The target is a toxin from Acidobacteriota, or possibly one domain of it. The binding site spans helical surface, nearby loops and part of a strand, mixing charged and hydrophobic side chains.

Target sequence: MRTIKVAATATEDLQEIWAYVAQHDTQAANKLIKEITGKFALLRDFPQTGREQYKLLVNLRSFAVKDYLIFYQPFADRIEILRVLHGSRDIESIFDSFLDSL

The binder is a nanobody, numbered sequentially along its chain rather than by an antibody scheme.

Starting sequence: EVQLVESGGGLVQAGESLRLSCAASGSIDKIEVTGWYRQPPGKQREGVAAIENDGKKFYAESVKGRFAISKANAKNTVYLQMNSLRPEDTAVYYCKVLIEDPAYWGQGTQVTVSS

Predicted starting complex, target first:
Amino acid sequence: MRTIKVAATATEDLQEIWAYVAQHDTQAANKLIKEITGKFALLRDFPQTGREQYKLLVNLRSFAVKDYLIFYQPFADRIEILRVLHGSRDIESIFDSFLDSL
Amino acid sequence: EVQLVESGGGLVQAGESLRLSCAASGSIDKIEVTGWYRQPPGKQREGVAAIENDGKKFYAESVKGRFAISKANAKNTVYLQMNSLRPEDTAVYYCKVLIEDPAYWGQGTQVTVSS
């Protein structure tokens, strides 16, 4: 079975999402994070479920959970969760900055 | 402490259908996802289909349009309807449930599709 690798950037994204939602309701924030992270195992097991995002990065896929997008790369032995971003954000600009920081 | 009993496997000809059943018992209150996985001869186990408690469904690309997962909540049973079967669908099929702790697996049921 494949493993799941969560990049530090995705962990930071999840922390930011939690903080944003928790301003209004900490239980809702906890539930949202669990709902998002609960999809990681499904994406590991069904890696082609997400929409191809070739124009952003080769071998990148995205999967929607509520208003958020999970960005991941599937490999034969693992999936890598790279970012988790609100769908209203400027995804192209965020990925340009992300790739420049590599 | 979840027990899973798979059934419905067998030998069929290409183009025919089978329906697999996975009946769950025991401490089933916290099951979040139930899925079907298969291990073809000489290959690694792979995901086939999964269903979440809210009814959302997931399929491997190789089975989309041919297989359908469903659940009967009153029976604590998840079904895999396998239509238009092909020889490459030959595998041992396993049921798996995901709870927050480790997953639970069934014993497996053999599906053999001859040409």

All structures and binding effects here are computed, not measured. Each round edits the baseline, the best design so far.

## Round 1

What happens to binding when the nanobody carries A50G/Y59N/E100Y?

Prediction: It probably deteriorates sharply.

In the baseline, the binder's CDR2 residues Ala50 and, lightly, Tyr59 touch target Phe46, while Glu100 in CDR3 forms a salt bridge with target Lys34. The variant has no reliable pose. Losing both a methyl group and a charge may explain why.

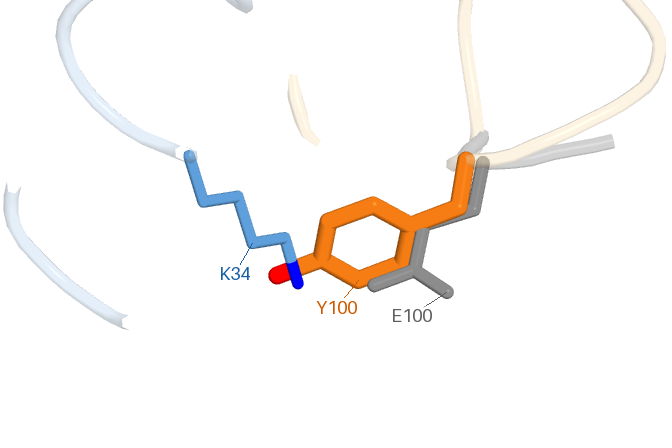
E100Y near target Lys34, overlaid on the baseline pose, with the old side chain gray, the new one orange and target residues blue. Only one of the repeated predictions is pictured each time, with dashes for its possible hydrogen bonds; the text follows the consensus of the predictions, so the two can differ.

## Round 2

Does A50L/F58N/Y59K gain or lose affinity?

Prediction: It loses a great deal.

Binder Phe58, in CDR2, lies against a largely hydrophobic patch of target Leu42, Phe46, Thr49 and Phe63. Small, polar asparagine seems a poor substitute, and leucine may crowd position 50. No convincing complex emerges.

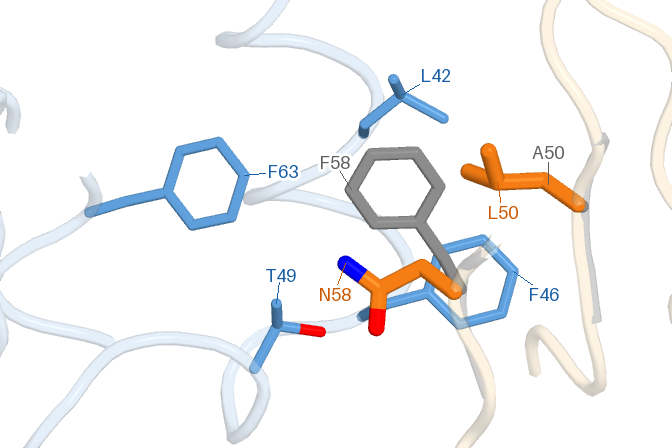
F58N and A50L overlaid on the baseline pose, with target Leu42, Phe46, Thr49 and Phe63.

## Round 3

Does the nanobody attach better after E52S/K56R/Y59L?

Prediction: No, it attaches far less well.

Binder Glu52, also in CDR2, pairs with target Lys39 and rests on Leu42, whereas binder Lys56 has no lasting contact. Serine cannot supply the negative charge, a plausible reason the pose becomes uncertain.

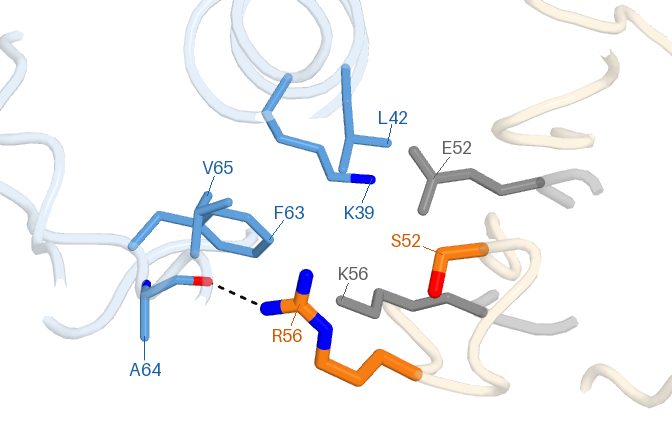
K56R and E52S, with target Lys39, Leu42 and Phe63.

## Round 4

Is V33S/E100K beneficial for engaging the target?

Prediction: No, it is detrimental.

Binder Val33, in CDR1, only grazes target Leu42. The likelier problem is the charge reversal at 100, which could turn attraction to target Lys34 into repulsion, though there is no dependable pose to check.

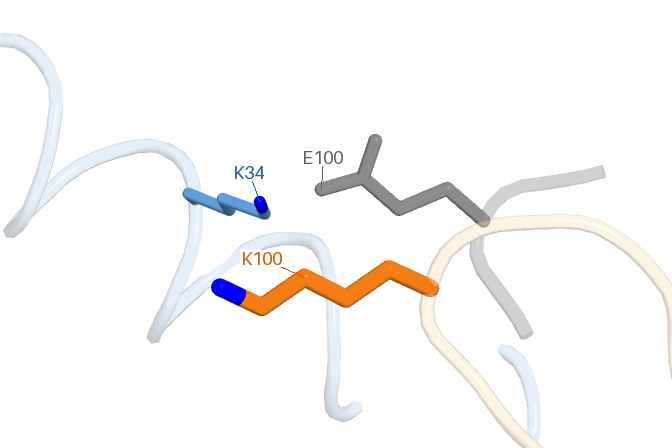
E100K, with target Lys34.

## Round 5

How does binding respond to E52K/Y59F/E100T?

Prediction: It probably deteriorates severely.

The binder gives up the acids that pair with target Lys39 and Lys34, and puts a positive charge where Lys39 would meet it. That mismatch could be why it finds no settled position.

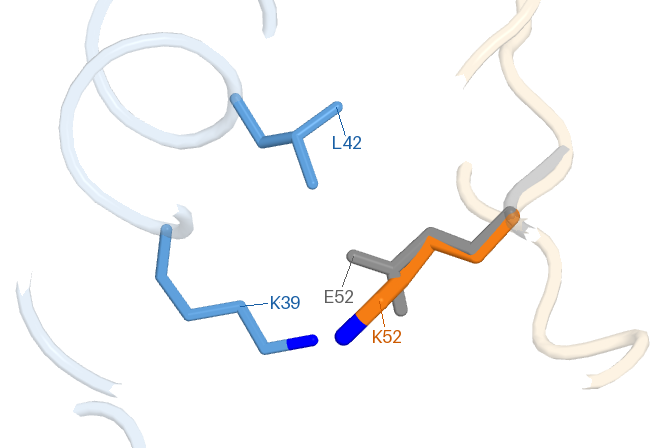
E52K overlaid on the baseline pose, with target Lys39 and Leu42.

## Round 6

Is affinity higher or lower with K30N/K56I/F58Y?

Prediction: It is higher.

Binder Tyr58 keeps an aromatic ring on target Leu42, Phe46, Thr49 and Phe63. Binder positions 30 (CDR1) and 56 make no lasting contact before or after, so the contacts leave the gain unexplained. Shedding two lysines might help near a lysine-bearing surface. All three edits enter the baseline.

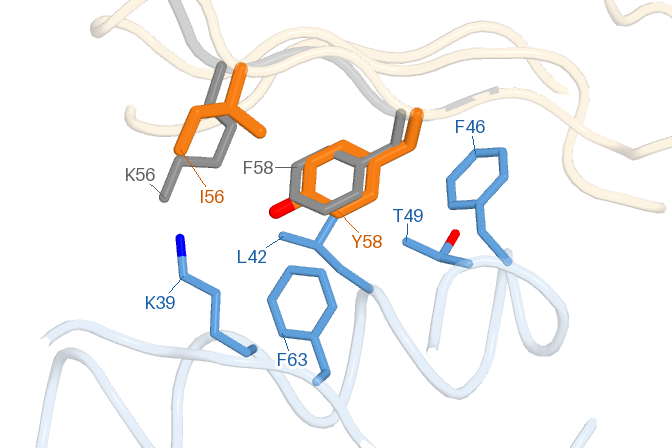
F58Y and K56I, with target Lys39, Leu42, Phe46, Thr49 and Phe63.

## Round 7

Does Y58I/Y59F make the nanobody hold on better?

Prediction: No, it holds on much less well.

Binder position 59 loses only a hydroxyl, but position 58 loses its ring, and the pose is no longer clear. Branched isoleucine may be unable to span the target patch from Leu42 to Phe63.

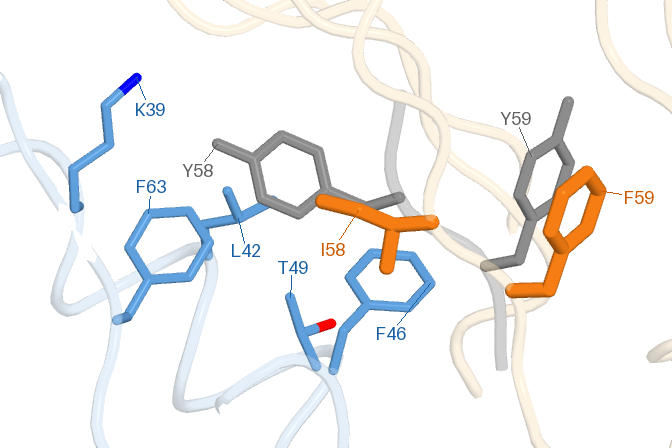
Y58I and Y59F, with target Leu42, Phe46, Thr49 and Phe63.

## Round 8

Can E52D/Y58N be regarded as helpful?

Prediction: No, it is highly detrimental.

Binder Asp52 keeps a charge suited to target Lys39, with shorter reach. Asn58 again takes the ring off the hydrophobic patch, the more likely reason that no credible pose appears.

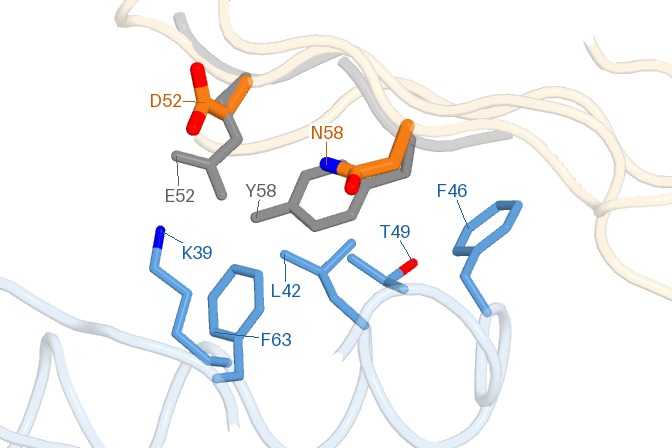
Y58N and E52D overlaid on the baseline pose, with target Lys39, Leu42, Phe46 and Phe63.

## Round 9

What does V33Y/E52Y/Y59V do to binding?

Prediction: Binding probably falls steeply.

Binder Val33 and Glu52 both rest on target Leu42 in this baseline. Two tyrosines could overcrowd that spot, and neither offers target Lys39 a salt bridge. The variant's placement is unresolved.

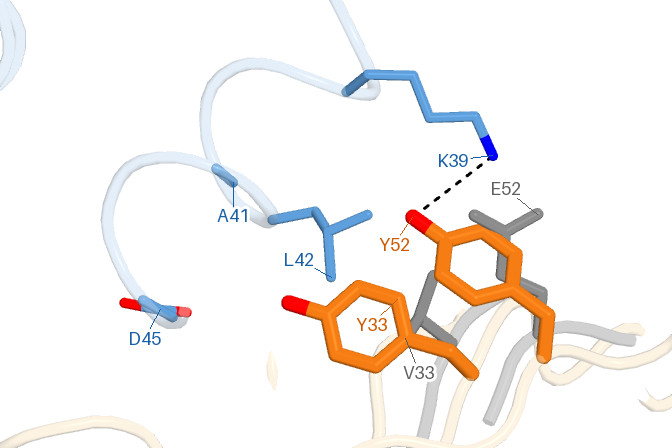
E52Y and V33Y, with target Lys39, Ala41, Leu42 and Asp45.

## Round 10

Does the V33L/E52Y variant lose or gain affinity?

Prediction: It loses heavily.

Leucine is a gentler enlargement of binder Val33 beside target Leu42, yet there is still no trustworthy pose. Suspicion falls on the shared E52Y, which removes the acid facing target Lys39.

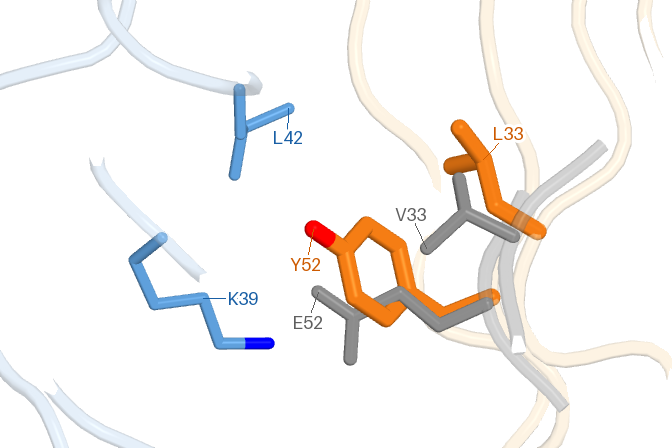
E52Y and V33L, with target Lys39 and Leu42.

## Round 11

Is attachment better after E52R/Y58E?

Prediction: No, it is far weaker.

Binder Arg52 would face a like charge in target Lys39, and Glu58 would put a carboxylate on the hydrophobic patch. Either could account for the lack of a defined complex.

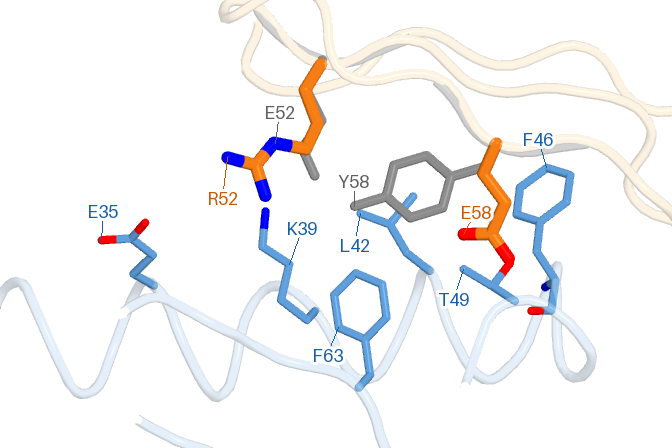
Y58E and E52R overlaid on the baseline pose, with target Lys39, Leu42, Phe46 and Phe63.

## Round 12

Does T34S/E52D/K57L benefit engagement?

Prediction: Yes, it is beneficial.

Binder Asp52 gives up contact with target Leu42 but keeps the salt bridge to Lys39. Elsewhere in CDR2, Asp54 now also pairs with that lysine, and Ile56 settles against target Phe63. Binder positions 34 (CDR1) and 57 (CDR2) have no steady contact in either design.

A better-seated loop may explain the gain, though no single edit can claim it. The result also points to Y58N as the problem in round 8. All three edits carry forward.

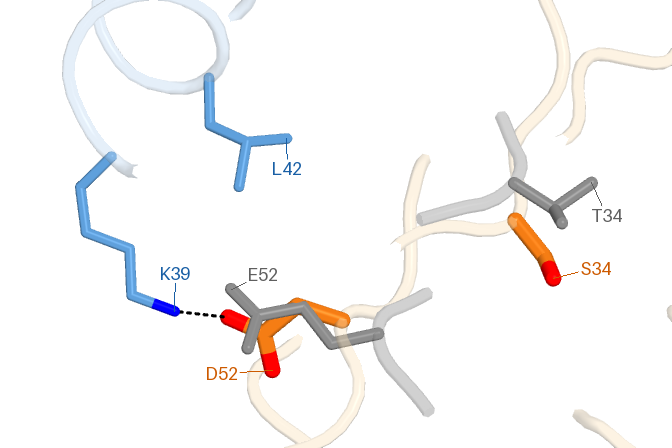
E52D and T34S, with target Lys39 and Leu42.

## Round 13

What happens to binding with A50N/Y58F/E100D?

Prediction: It probably deteriorates sharply.

No firm pose emerges. Phenylalanine served at binder position 58 in the starting design, and Glu100 has no steady partner in this baseline. That makes A50N the leading suspect, since it puts a larger, polar group against target Phe46.

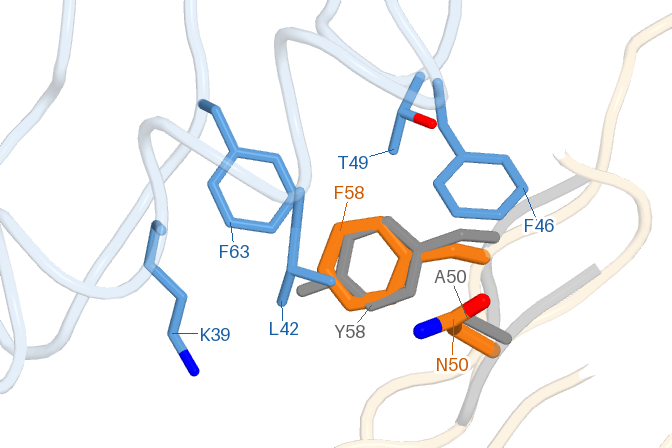
Y58F and A50N, with target Leu42, Phe46, Thr49 and Phe63.

## Round 14

Is affinity gained or lost with V33S/L98V?

Prediction: It is gained.

Binder Ser33 still touches target Leu42, and CDR3 position 98 has no stable contact as leucine or valine. Nearby, binder Lys96 gains a salt bridge with target Asp45, perhaps because smaller side chains let CDR3 shift. With serine tolerated here, E100K looks more responsible for round 4. Both edits join the baseline.

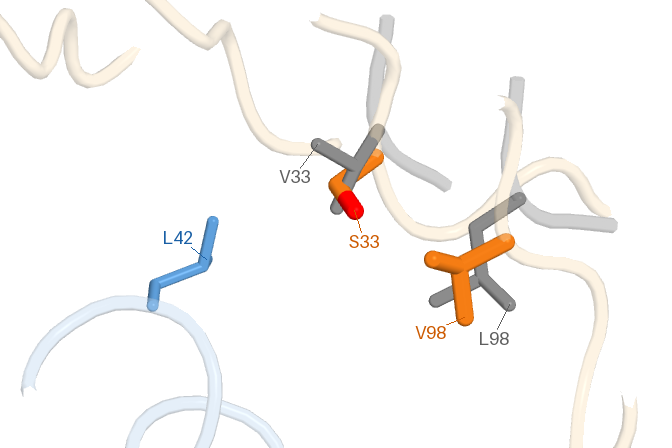
V33S and L98V, with target Leu42.

## Round 15

Does the nanobody attach better with N53G/Y58I?

Prediction: No, it attaches far less well.

Binder Ile58 reaches only target Phe46, letting go of Leu42, Thr49 and Phe63. Binder Ile56 also loses Phe63, and Gly53 lacks asparagine's light touch on target Lys39. This suggests that hydrophobicity alone is not enough at 58, and that the ring's shape matters.

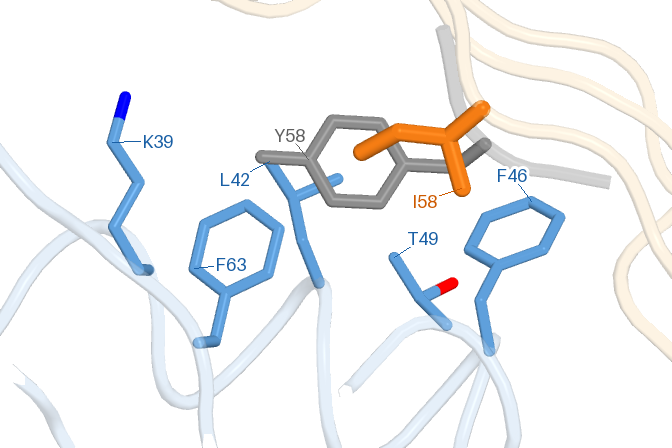
Y58I, with target Leu42, Phe46, Thr49 and Phe63.

## Round 16

Is S33D/I56L/Y58W good for engagement?

Prediction: No, it is strongly detrimental.

Binder Trp58 is aromatic but may be too bulky for the patch. Asp33 also brings charge next to target Leu42, and Leu56 reshapes the side chain that meets target Phe63. Without a reliable pose, these effects cannot be separated.

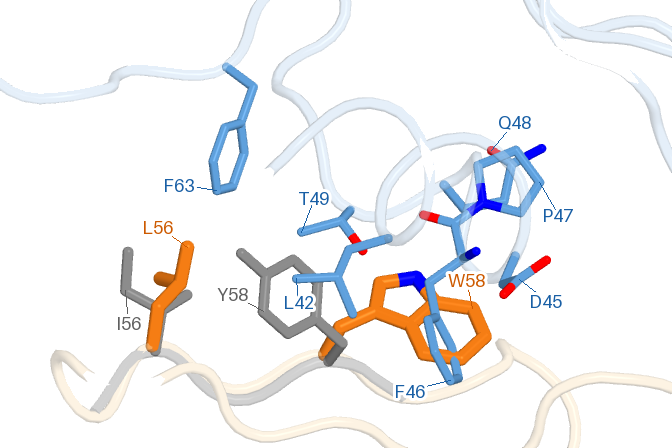
Y58W and I56L overlaid on the baseline pose, with target Leu42, Phe46, Thr49 and Phe63.

## Round 17

How does binding fare with Y58E/E100Y?

Prediction: It probably drops a long way.

Binder Glu100 pairs with target Lys34 again in this baseline, and tyrosine cannot keep that salt bridge. Glu58 meanwhile trades the ring on the hydrophobic patch for a charge. Both may contribute to the uncertain pose.

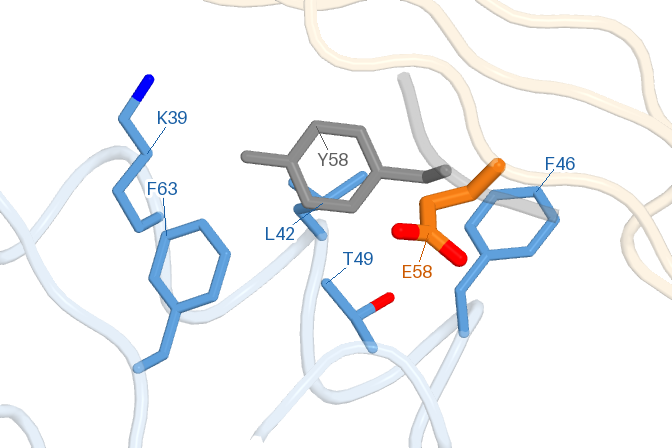
Y58E, with target Leu42, Phe46, Thr49 and Phe63.

## Round 18

Does S33G/Y58L/Y59T raise or lower affinity?

Prediction: It lowers it greatly.

All three binder side chains shrink: Ser33 at target Leu42, Tyr58 across the patch and Tyr59 beside target Phe46. No clear complex results, and leucine plausibly covers too little surface, as isoleucine did.

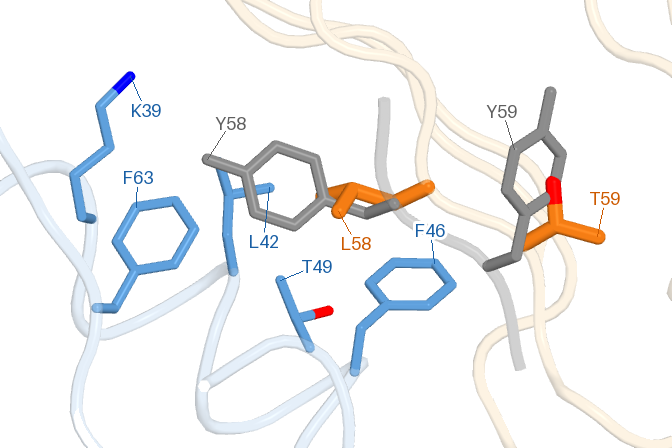
Y58L and Y59T, with target Leu42, Phe46, Thr49 and Phe63.

## The overall best

The round 14 design comes out on top, carrying K30N/V33S/T34S/E52D/K56I/K57L/F58Y/L98V. It is predicted to bind far better than the start, with moderate confidence in its modelled interface.

Final sequence: EVQLVESGGGLVQAGESLRLSCAASGSIDNIESSGWYRQPPGKQREGVAAIDNDGILYYAESVKGRFAISKANAKNTVYLQMNSLRPEDTAVYYCKVVIEDPAYWGQGTQVTVSS

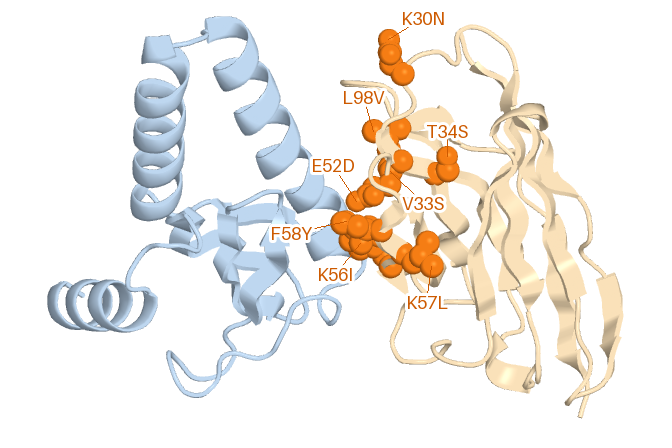
The final complex, with the target pale blue, the binder pale orange and side chains that differ from the start as orange spheres.

## What this target wants

The predictions favor a CDR2 that covers the target's hydrophobic patch. Binder position 58 suits tyrosine or phenylalanine, spanning target Leu42, Phe46, Thr49 and Phe63. Around it, binder Ala50 meets Phe46, Ile56 meets Phe63 and a small residue at 33 meets Leu42.

They also favor matching charges: binder acids at 52 and 54 for target Lys39, Glu100 for target Lys34, and Lys96 for target Asp45, although Lys96 also sits near the like charge of target Arg44. In the binder's framework, Tyr37 hydrogen-bonds to target Asp45, Gln44 hydrogen-bonds to the backbone of target Met1, and Glu61 rests on target Gln48. None of these framework positions is tested.

Because edits always come in groups, the warnings are inferences. The predictions argue against aliphatic, small polar, charged or oversized side chains at binder position 58, against losing the acid at 52 and against a positive charge at 100. Every variant that alters binder Ala50 or Tyr59 also fares poorly, so both are safest left alone.